An arginine projects from the β-sheet of this target, a YybH family protein from Cyclobacteriaceae, right beside a patch of leucine, methionine and isoleucine side chains. The starting design, a 63-residue minibinder, lays its second and third helices and the loop between them over that surface.

Target sequence: MRPLEIFNPRIRKTYVVFVFLILTGLSSYAQTEDYKNELVTKWDSFISYWHEQDAEGCASFFLEDALHIAPEFPINDSREAIAEFYNFLFSNHSSSQYQHNIISIETLGEDILENGEFMVDWVRNDGSEWLFHARSLTHWVKNQGGDWKIKTLMFNSAPQQP

Starting binder: MSLSLEDRMRREYRRSRRRRRGNPRVDRAYLLYLAAQSLLKKGLIDEEFVRNAARPVERLASR

Co-folded model of the target and the binder:
Amino acid sequence: MRPLEIFNPRIRKTYVVFVFLILTGLSSYAQTEDYKNELVTKWDSFISYWHEQDAEGCASFFLEDALHIAPEFPINDSREAIAEFYNFLFSNHSSSQYQHNIISIETLGEDILENGEFMVDWVRNDGSEWLFHARSLTHWVKNQGGDWKIKTLMFNSAPQQP
Amino acid sequence: MSLSLEDRMRREYRRSRRRRRGNPRVDRAYLLYLAAQSLLKKGLIDEEFVRNAARPVERLASR
């Protein structure tokens, strides 16, 4: 069985364009999946520090001059201020469980914009419990060492679902 | 006569850009506000989140 060849230049050009579009789509999908996996690894490490109540460990995921924008708190505009914020949270609670979900990502040049959500099951120092559920936007950049760092994190309370 | 939220945010961003050194913190907050608008148009987030994303732009621009 002989392979069919494209004898018409117009038909050959159309075939090449179609194959190029398929290969470009597959490459973009693979890159997006790789980025998601890298960010999942970052969040898993962040969560490990969170469960140890390690405020400086959590803050180390942020650039030195990052913005951390939480609802009803002053804007934290340095890694040091972000660590103080996490220490404030941890000192006012006896324990918590943090879960993070990446809903979608978009590339912005070499950066990543993450649309996410997280939940914290808090236990207060008096033993009472509460759930904080938030939607988040996270701007990730690679530093010179090739590590992803947070340049800006903003989140707000998500509505309770039935 | 009042401006829409989008018009107010654009004015705040432009005002910040007209300053001698600019304000990179306003720029970063505005980027996330635009991201929130884009997600709203895709049905992935609600209007309350977008309104909340506008507050940091205004707070940082007032400095």

Every structure and every effect on binding here comes from a computer prediction, and none has been measured. Each mutant is built on the incumbent, meaning the best design so far, and its mutations carry forward only if it beats that design. Mutations are always in the binder.

## Mutant 1: Arg28→Lys and Leu32→His

Both positions lie in helix 2. Arg28 hydrogen-bonds to the backbone of target Asp65 and rests against Leu67 and Lys151, while Leu32 contacts target Leu137 and Thr152. The pair is predicted to destabilize the complex severely, leaving no reliable binding pose. Lysine may miss the backbone bond, and histidine may be too polar for the leucine's spot, but the two effects cannot be separated.

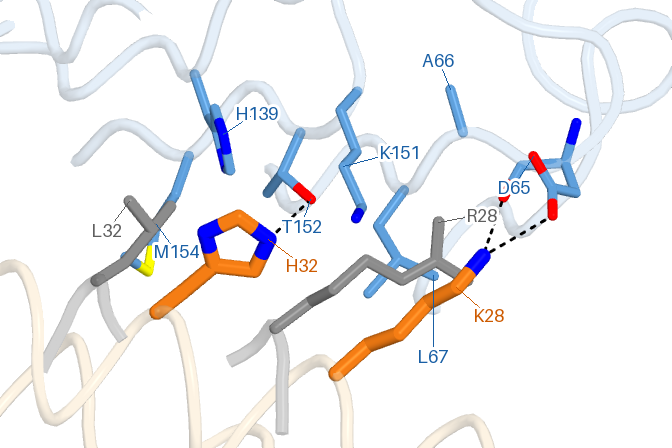
Arg28→Lys and Leu32→His near target Asp65, Leu67, Lys151 and Thr152, with old side chains in gray, new ones in orange and target residues in blue. In every panel, a dashed line is a polar contact in that particular model; the discussion ignores those that don't recur across predictions.

## Mutant 2: Pro56→Phe

Pro56, in helix 3, sits against target Ile69. Phenylalanine here is predicted to destabilize the complex greatly, and the binder's placement becomes uncertain. The helix probably passes too close to the sheet to admit a large ring.

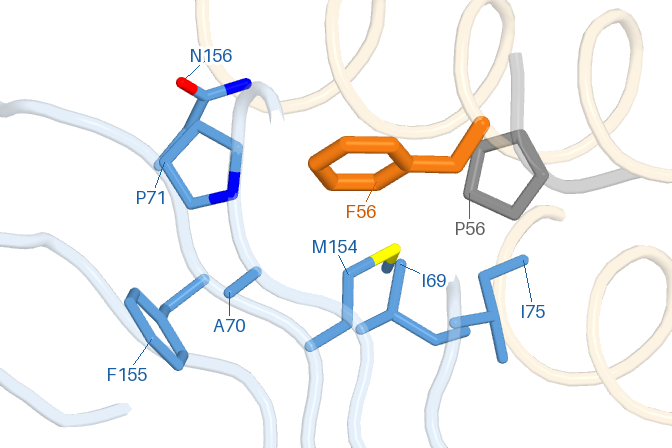
Pro56→Phe with target Ile69, Ile75 and Met154.

## Mutant 3: Phe49→His and Ala53→Gly

From helix 3, Phe49 touches target Arg135, Leu137, Met154 and Asn156, and Ala53, one turn along, meets the same methionine. The prediction is a much less stable complex with no dependable geometry. Both mutations take nonpolar surface away from the middle of the site, and glycine also tends to loosen helices, so either could be responsible.

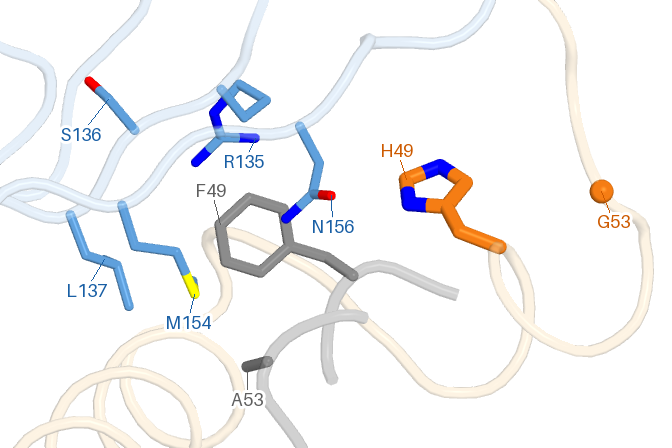
Phe49→His and Ala53→Gly laid onto the incumbent's pose, with target Arg135, Leu137, Met154 and Asn156.

## Mutant 4: Met9→Ile and Ala61→Ile

Neither Met9 in helix 1 nor Ala61 in helix 3 keeps up a contact with the target. Even so, the two isoleucines are predicted to destabilize the complex sharply, and no clear pose emerges. The contacts do not explain this, though β-branched side chains might disturb the binder's own helices.

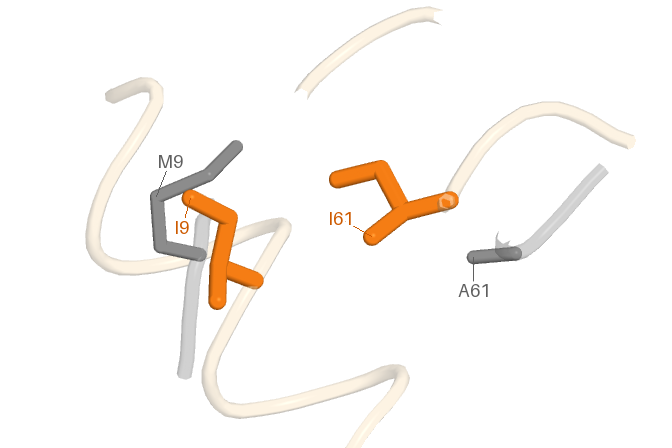
Met9→Ile and Ala61→Ile laid onto the incumbent's pose, with no target residue close enough to draw.

## Mutant 5: Leu44→Ile

Leu44 lies in the loop between helices 2 and 3, where its backbone hydrogen-bonds to target Arg135. Swapping it for its isomer brings a large predicted destabilization and leaves the docking unresolved. Since the bond comes from the main chain, branching close to the backbone may act by changing the loop's shape.

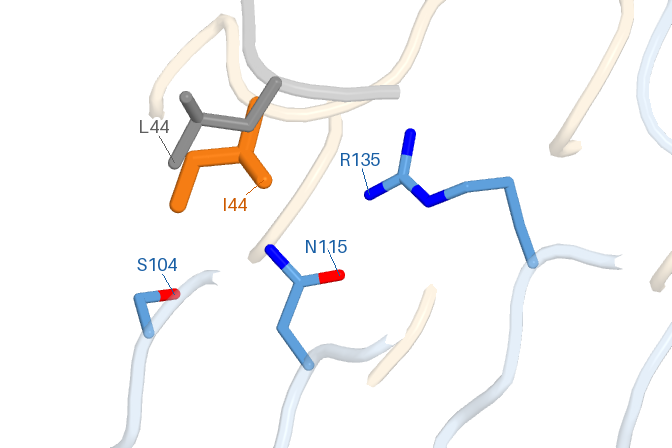
Leu44→Ile laid onto the incumbent's pose, with target Ser104, Asn115 and Arg135.

## Mutant 6: Lys42→Glu

At the end of helix 2, Lys42 forms a salt bridge with target Glu106. Reversing the charge is predicted to destabilize the complex strongly. The new contacts cannot be trusted, but the likely cause is that an attracting pair has become two repelling carboxylates.

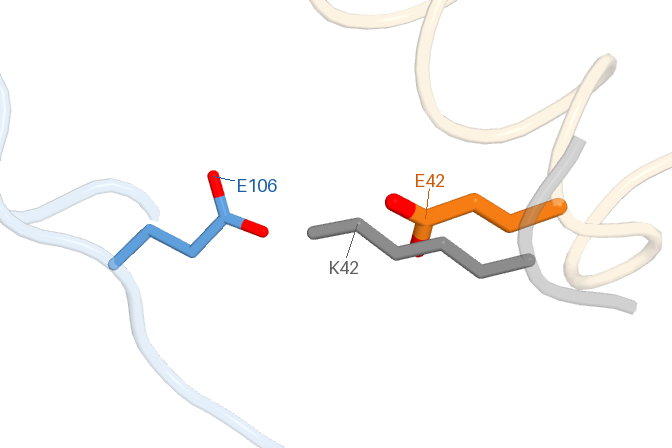
Lys42→Glu with target Glu106.

## Mutant 7: Ala53→Gln

The methyl group of Ala53 lies against target Met154. With glutamine in its place, the modelled complex is far less stable and has no well-defined arrangement. A long polar side chain probably finds neither room nor a hydrogen-bond partner over the methionine.

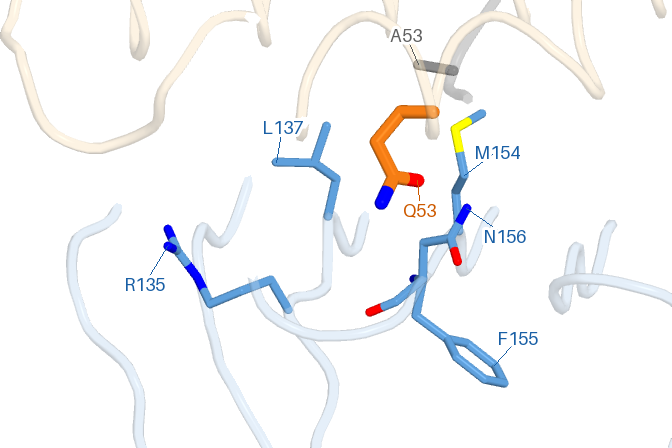
Ala53→Gln with target Leu137, Met154 and Asn156.

## Mutant 8: Leu31→Pro and Ala53→Ile

Leu31, in helix 2, leans on target Leu108 and His139, and Ala53 faces target Met154. Together the mutations are predicted to destabilize the complex heavily, with no convincing pose. Proline may break helix 2 and isoleucine may crowd the methionine, so the blame cannot be assigned to just one.

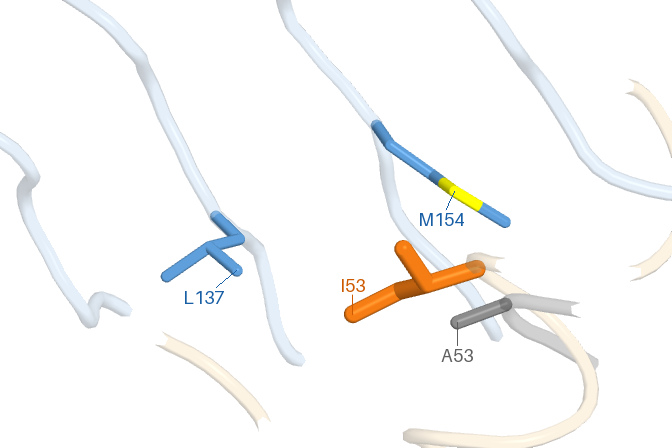
Ala53→Ile with target Leu137 and Met154.

## Mutant 9: Phe49→Tyr

This adds a hydroxyl to the ring that sits among target Arg135, Leu137, Met154 and Asn156. That small addition is predicted to destabilize the complex drastically, and the binding mode is left in doubt. The hydroxyl may clash or be buried without a partner. A preference for a wholly nonpolar ring would also fit the histidine in mutant 3.

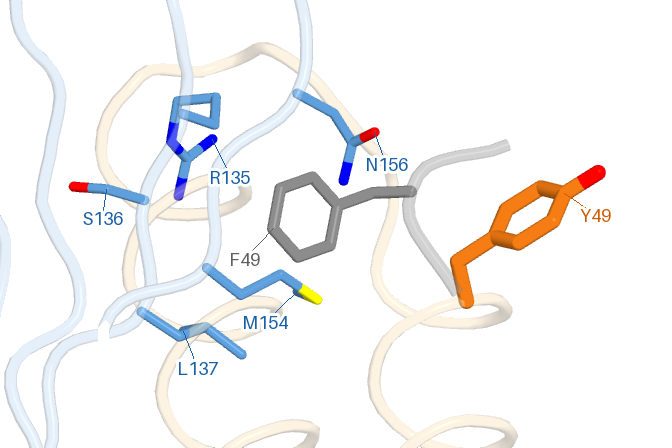
Phe49→Tyr laid onto the incumbent's pose, with target Arg135, Leu137, Met154 and Asn156.

## Mutant 10: Pro56→Tyr

Tyrosine now replaces the proline that contacts target Ile69. A major loss of stability is predicted, and the binder cannot be placed with confidence. Tyrosine and phenylalanine fare alike here, which points to ring size more than to the hydroxyl.

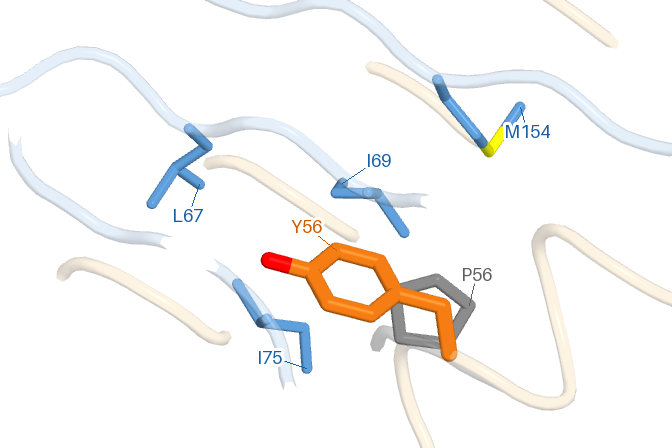
Pro56→Tyr with target Leu67, Ile69, Ile75 and Met154.

## Mutant 11: Leu32→Glu and Asp46→Asn

Leu32 covers target Leu137 and Thr152, whereas Asp46, in the loop, only grazes target Pro159. This combination is predicted to destabilize the complex severely and gives no usable pose. Burying a charge against the target's leucine is the likelier cause, although neither mutation is tested alone.

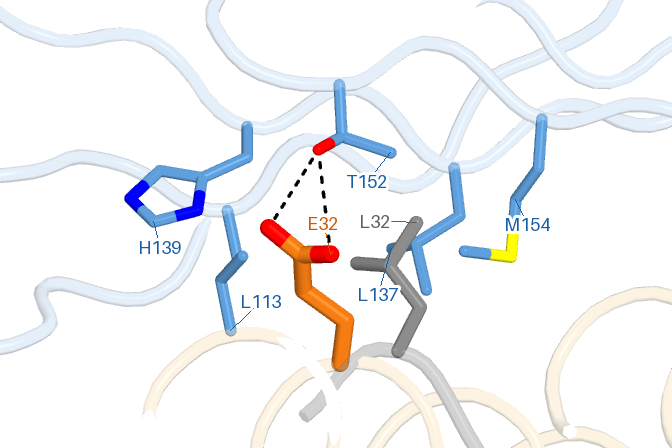
Leu32→Glu with target Leu137, His139, Thr152 and Met154.

## Mutant 12: Ala35→Val

Ala35, in helix 2, just brushes target Leu137. Valine makes the predicted complex much less stable, with the binder's position unsettled. A light contact need not mean spare room: two extra methyl groups could push the helix off the sheet, and valine is also a poorer helix former.

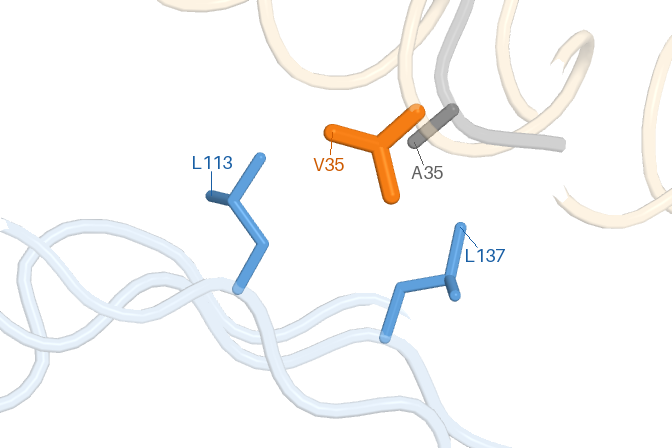
Ala35→Val with target Leu113 and Leu137.

## Mutant 13: Leu31→Ile

The side chain resting on target Leu108 and His139 keeps its volume but branches one carbon earlier. The change is predicted to destabilize the complex greatly. There is no firm pose to inspect, but the result suggests that shape or helix preference matters here as well as hydrophobicity.

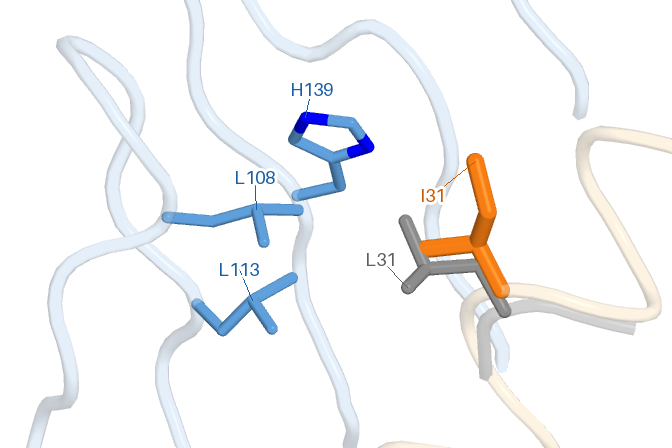
Leu31→Ile with target Leu108, Leu113 and His139.

## Mutant 14: Leu31→Val

The same contact with target Leu108 and His139 gets a shorter side chain. Valine is predicted to destabilize the complex, though less than isoleucine, and the pose is again uncertain. Both are β-branched, and the smaller one may simply be easier to accommodate.

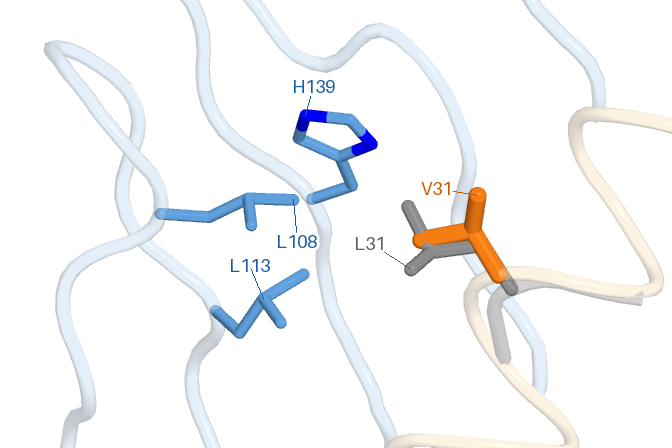
Leu31→Val with target Leu108, Leu113 and His139.

## Mutant 15: Asp46→Leu and Arg59→Val

Asp46 makes glancing contact with target Pro159, and Arg59, late in helix 3, lies along target Ile75. Replacing both is predicted to destabilize the complex sharply, so the starting design remains the incumbent. No credible pose shows why. The aspartate may help cap helix 3, or valine may suit that helix poorly.

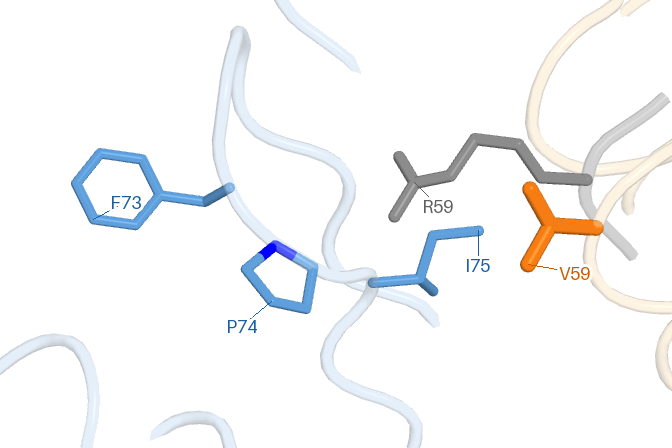
Arg59→Val with target Phe73, Pro74 and Ile75.

## Mutant 16: Ser4→Glu and Arg25→Lys

Ser4, in helix 1, has no lasting contact with the target. Arg25, in helix 2, touches target Leu67 and forms a salt bridge with Asp77. The pair is predicted to stabilize the complex, and this mutant becomes the incumbent.

Lys25 keeps the arginine's contacts, Glu4 stays off the target, and binder Asn52 loses its hydrogen bond to target Asn156, so the contacts do not account for the gain. A glutamate near the start of helix 1 may favor the helix dipole, but neither mutation can be credited alone.

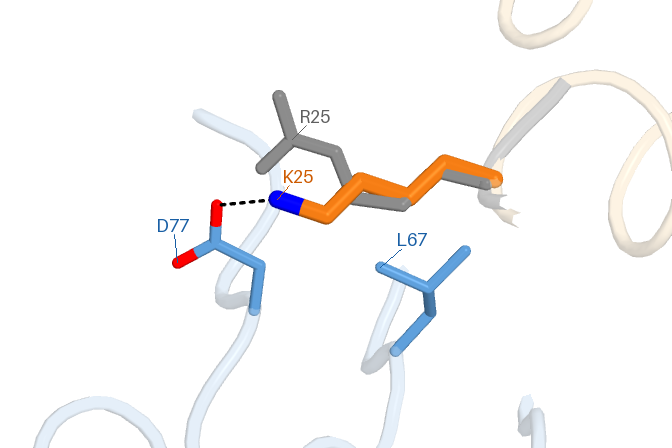
Arg25→Lys with target Leu67 and Asp77.

## Mutant 17: Arg59→Glu

This reverses the charge of the side chain lying on target Ile75. The complex is predicted to be more stable, and Glu59 joins Glu4 and Lys25 in the incumbent.

Glutamate still touches the isoleucine, presumably through its methylene groups. Elsewhere, binder Asn52 regains its hydrogen bond to target Asn156, and binder Leu31 loses contact with target Leu108. Glu59 makes no salt bridge to the target, so the benefit may come from easing repulsion within an arginine-rich binder.

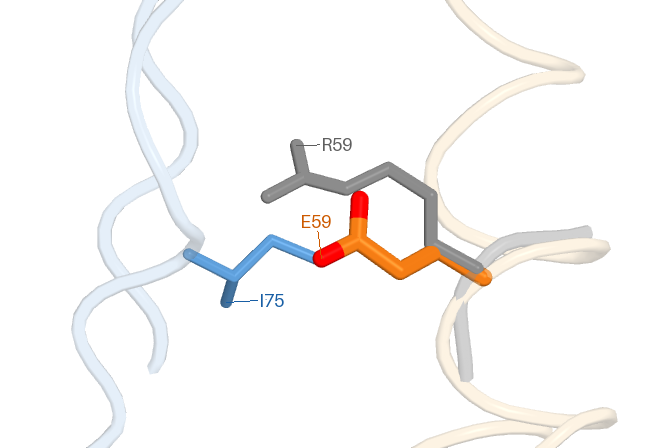
Arg59→Glu with target Ile75, the previous binder laid onto the new pose.

## Mutant 18: Leu32→Phe

In the incumbent, Leu32 sits against target Leu137 and Met154. Phenylalanine is predicted to destabilize the complex, so leucine stays.

The ring keeps both contacts and adds target His139 and Thr152. Binder Lys25 gains a hydrogen bond to the backbone of target Asp77, and Lys42 settles against target Glu106. However, binder Leu39 moves from target Asn115 to Leu113, and binder Leu60 comes off target Ile75. The larger ring may wedge the helices into a poorer overall fit, despite touching more of the target locally.

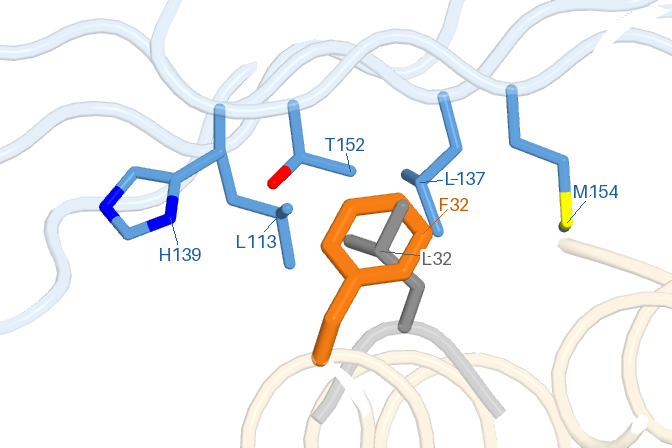
Leu32→Phe with target Leu137, His139, Thr152 and Met154.

## Mutant 19: Lys42→Arg and Ile45→Gln

Lys42 pairs with target Glu106, and Ile45, in the loop, scarcely reaches target Arg135. These mutations are predicted to stabilize the complex, and both are kept.

The pose shifts. Arg42 retains the salt bridge, while Gln45 hydrogen-bonds to target Asn115 and Arg135. That target arginine gives up its bond to the backbone of binder Leu44 and gains a salt bridge with binder Asp46. Binder Leu31 returns to target Leu108, while Leu32 and Phe49 lose contact with target Met154 and Ser136, respectively. An amide plausibly suits this polar edge better than a hydrocarbon does, though the share due to each mutation is unknown.

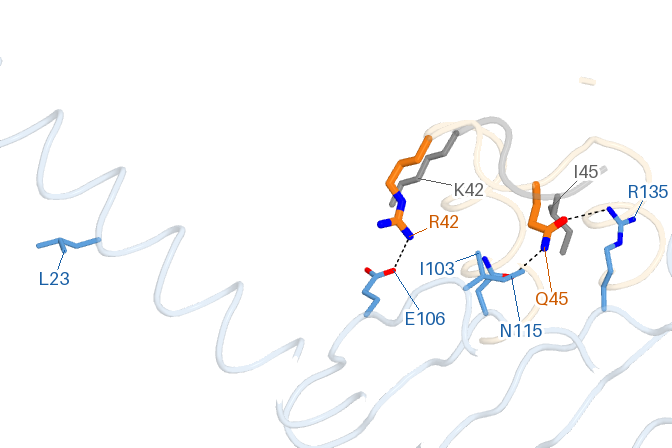
Lys42→Arg and Ile45→Gln with target Glu106, Asn115 and Arg135.

## The resulting design

The best design overall is mutant 19, which carries Ser4→Glu, Arg25→Lys, Lys42→Arg, Ile45→Gln and Arg59→Glu. Its interface is modelled with confidence, and its complex is predicted to be far more stable than the starting one.

Final binder: MSLELEDRMRREYRRSRRRRRGNPKVDRAYLLYLAAQSLLKRGLQDEEFVRNAARPVEELASR

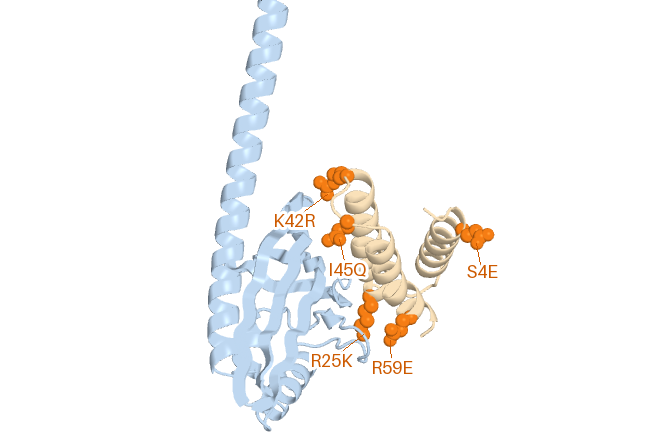
The whole final complex, with the target in pale blue, the binder in pale orange and side chains that differ from the start as orange spheres.

## What this target wants

The predictions favor a closely fitted nonpolar center. That means binder Phe49 against target Arg135 and Leu137, leucine at 31 over target Leu108 and His139, and leucine at 32 over target Leu137 and Thr152. Compact residues are preferred at binder Ala35, Ala53 and Pro56, which face target Leu137, Met154 and Ile69, respectively.

Around the rim, they favor complementary polar groups: positive side chains at binder 25 and 42 for target Asp77 and Glu106, Arg28 for the backbone of target Asp65, and Gln45 and Asp46 for target Arg135. Most of these rim preferences rest on modelled contacts and paired mutations. At binder 59, which shares target Ile75 with Leu60, glutamate is favored over arginine directly.

Single mutations argue against a negative charge at binder 42, aromatic rings at 56, phenylalanine at 32, tyrosine at 49, glutamine at 53, and β-branched replacements at 31, 35 and 44. Paired mutations suggest, less firmly, also avoiding polar residues at 32 and helix breakers at 31 and 53.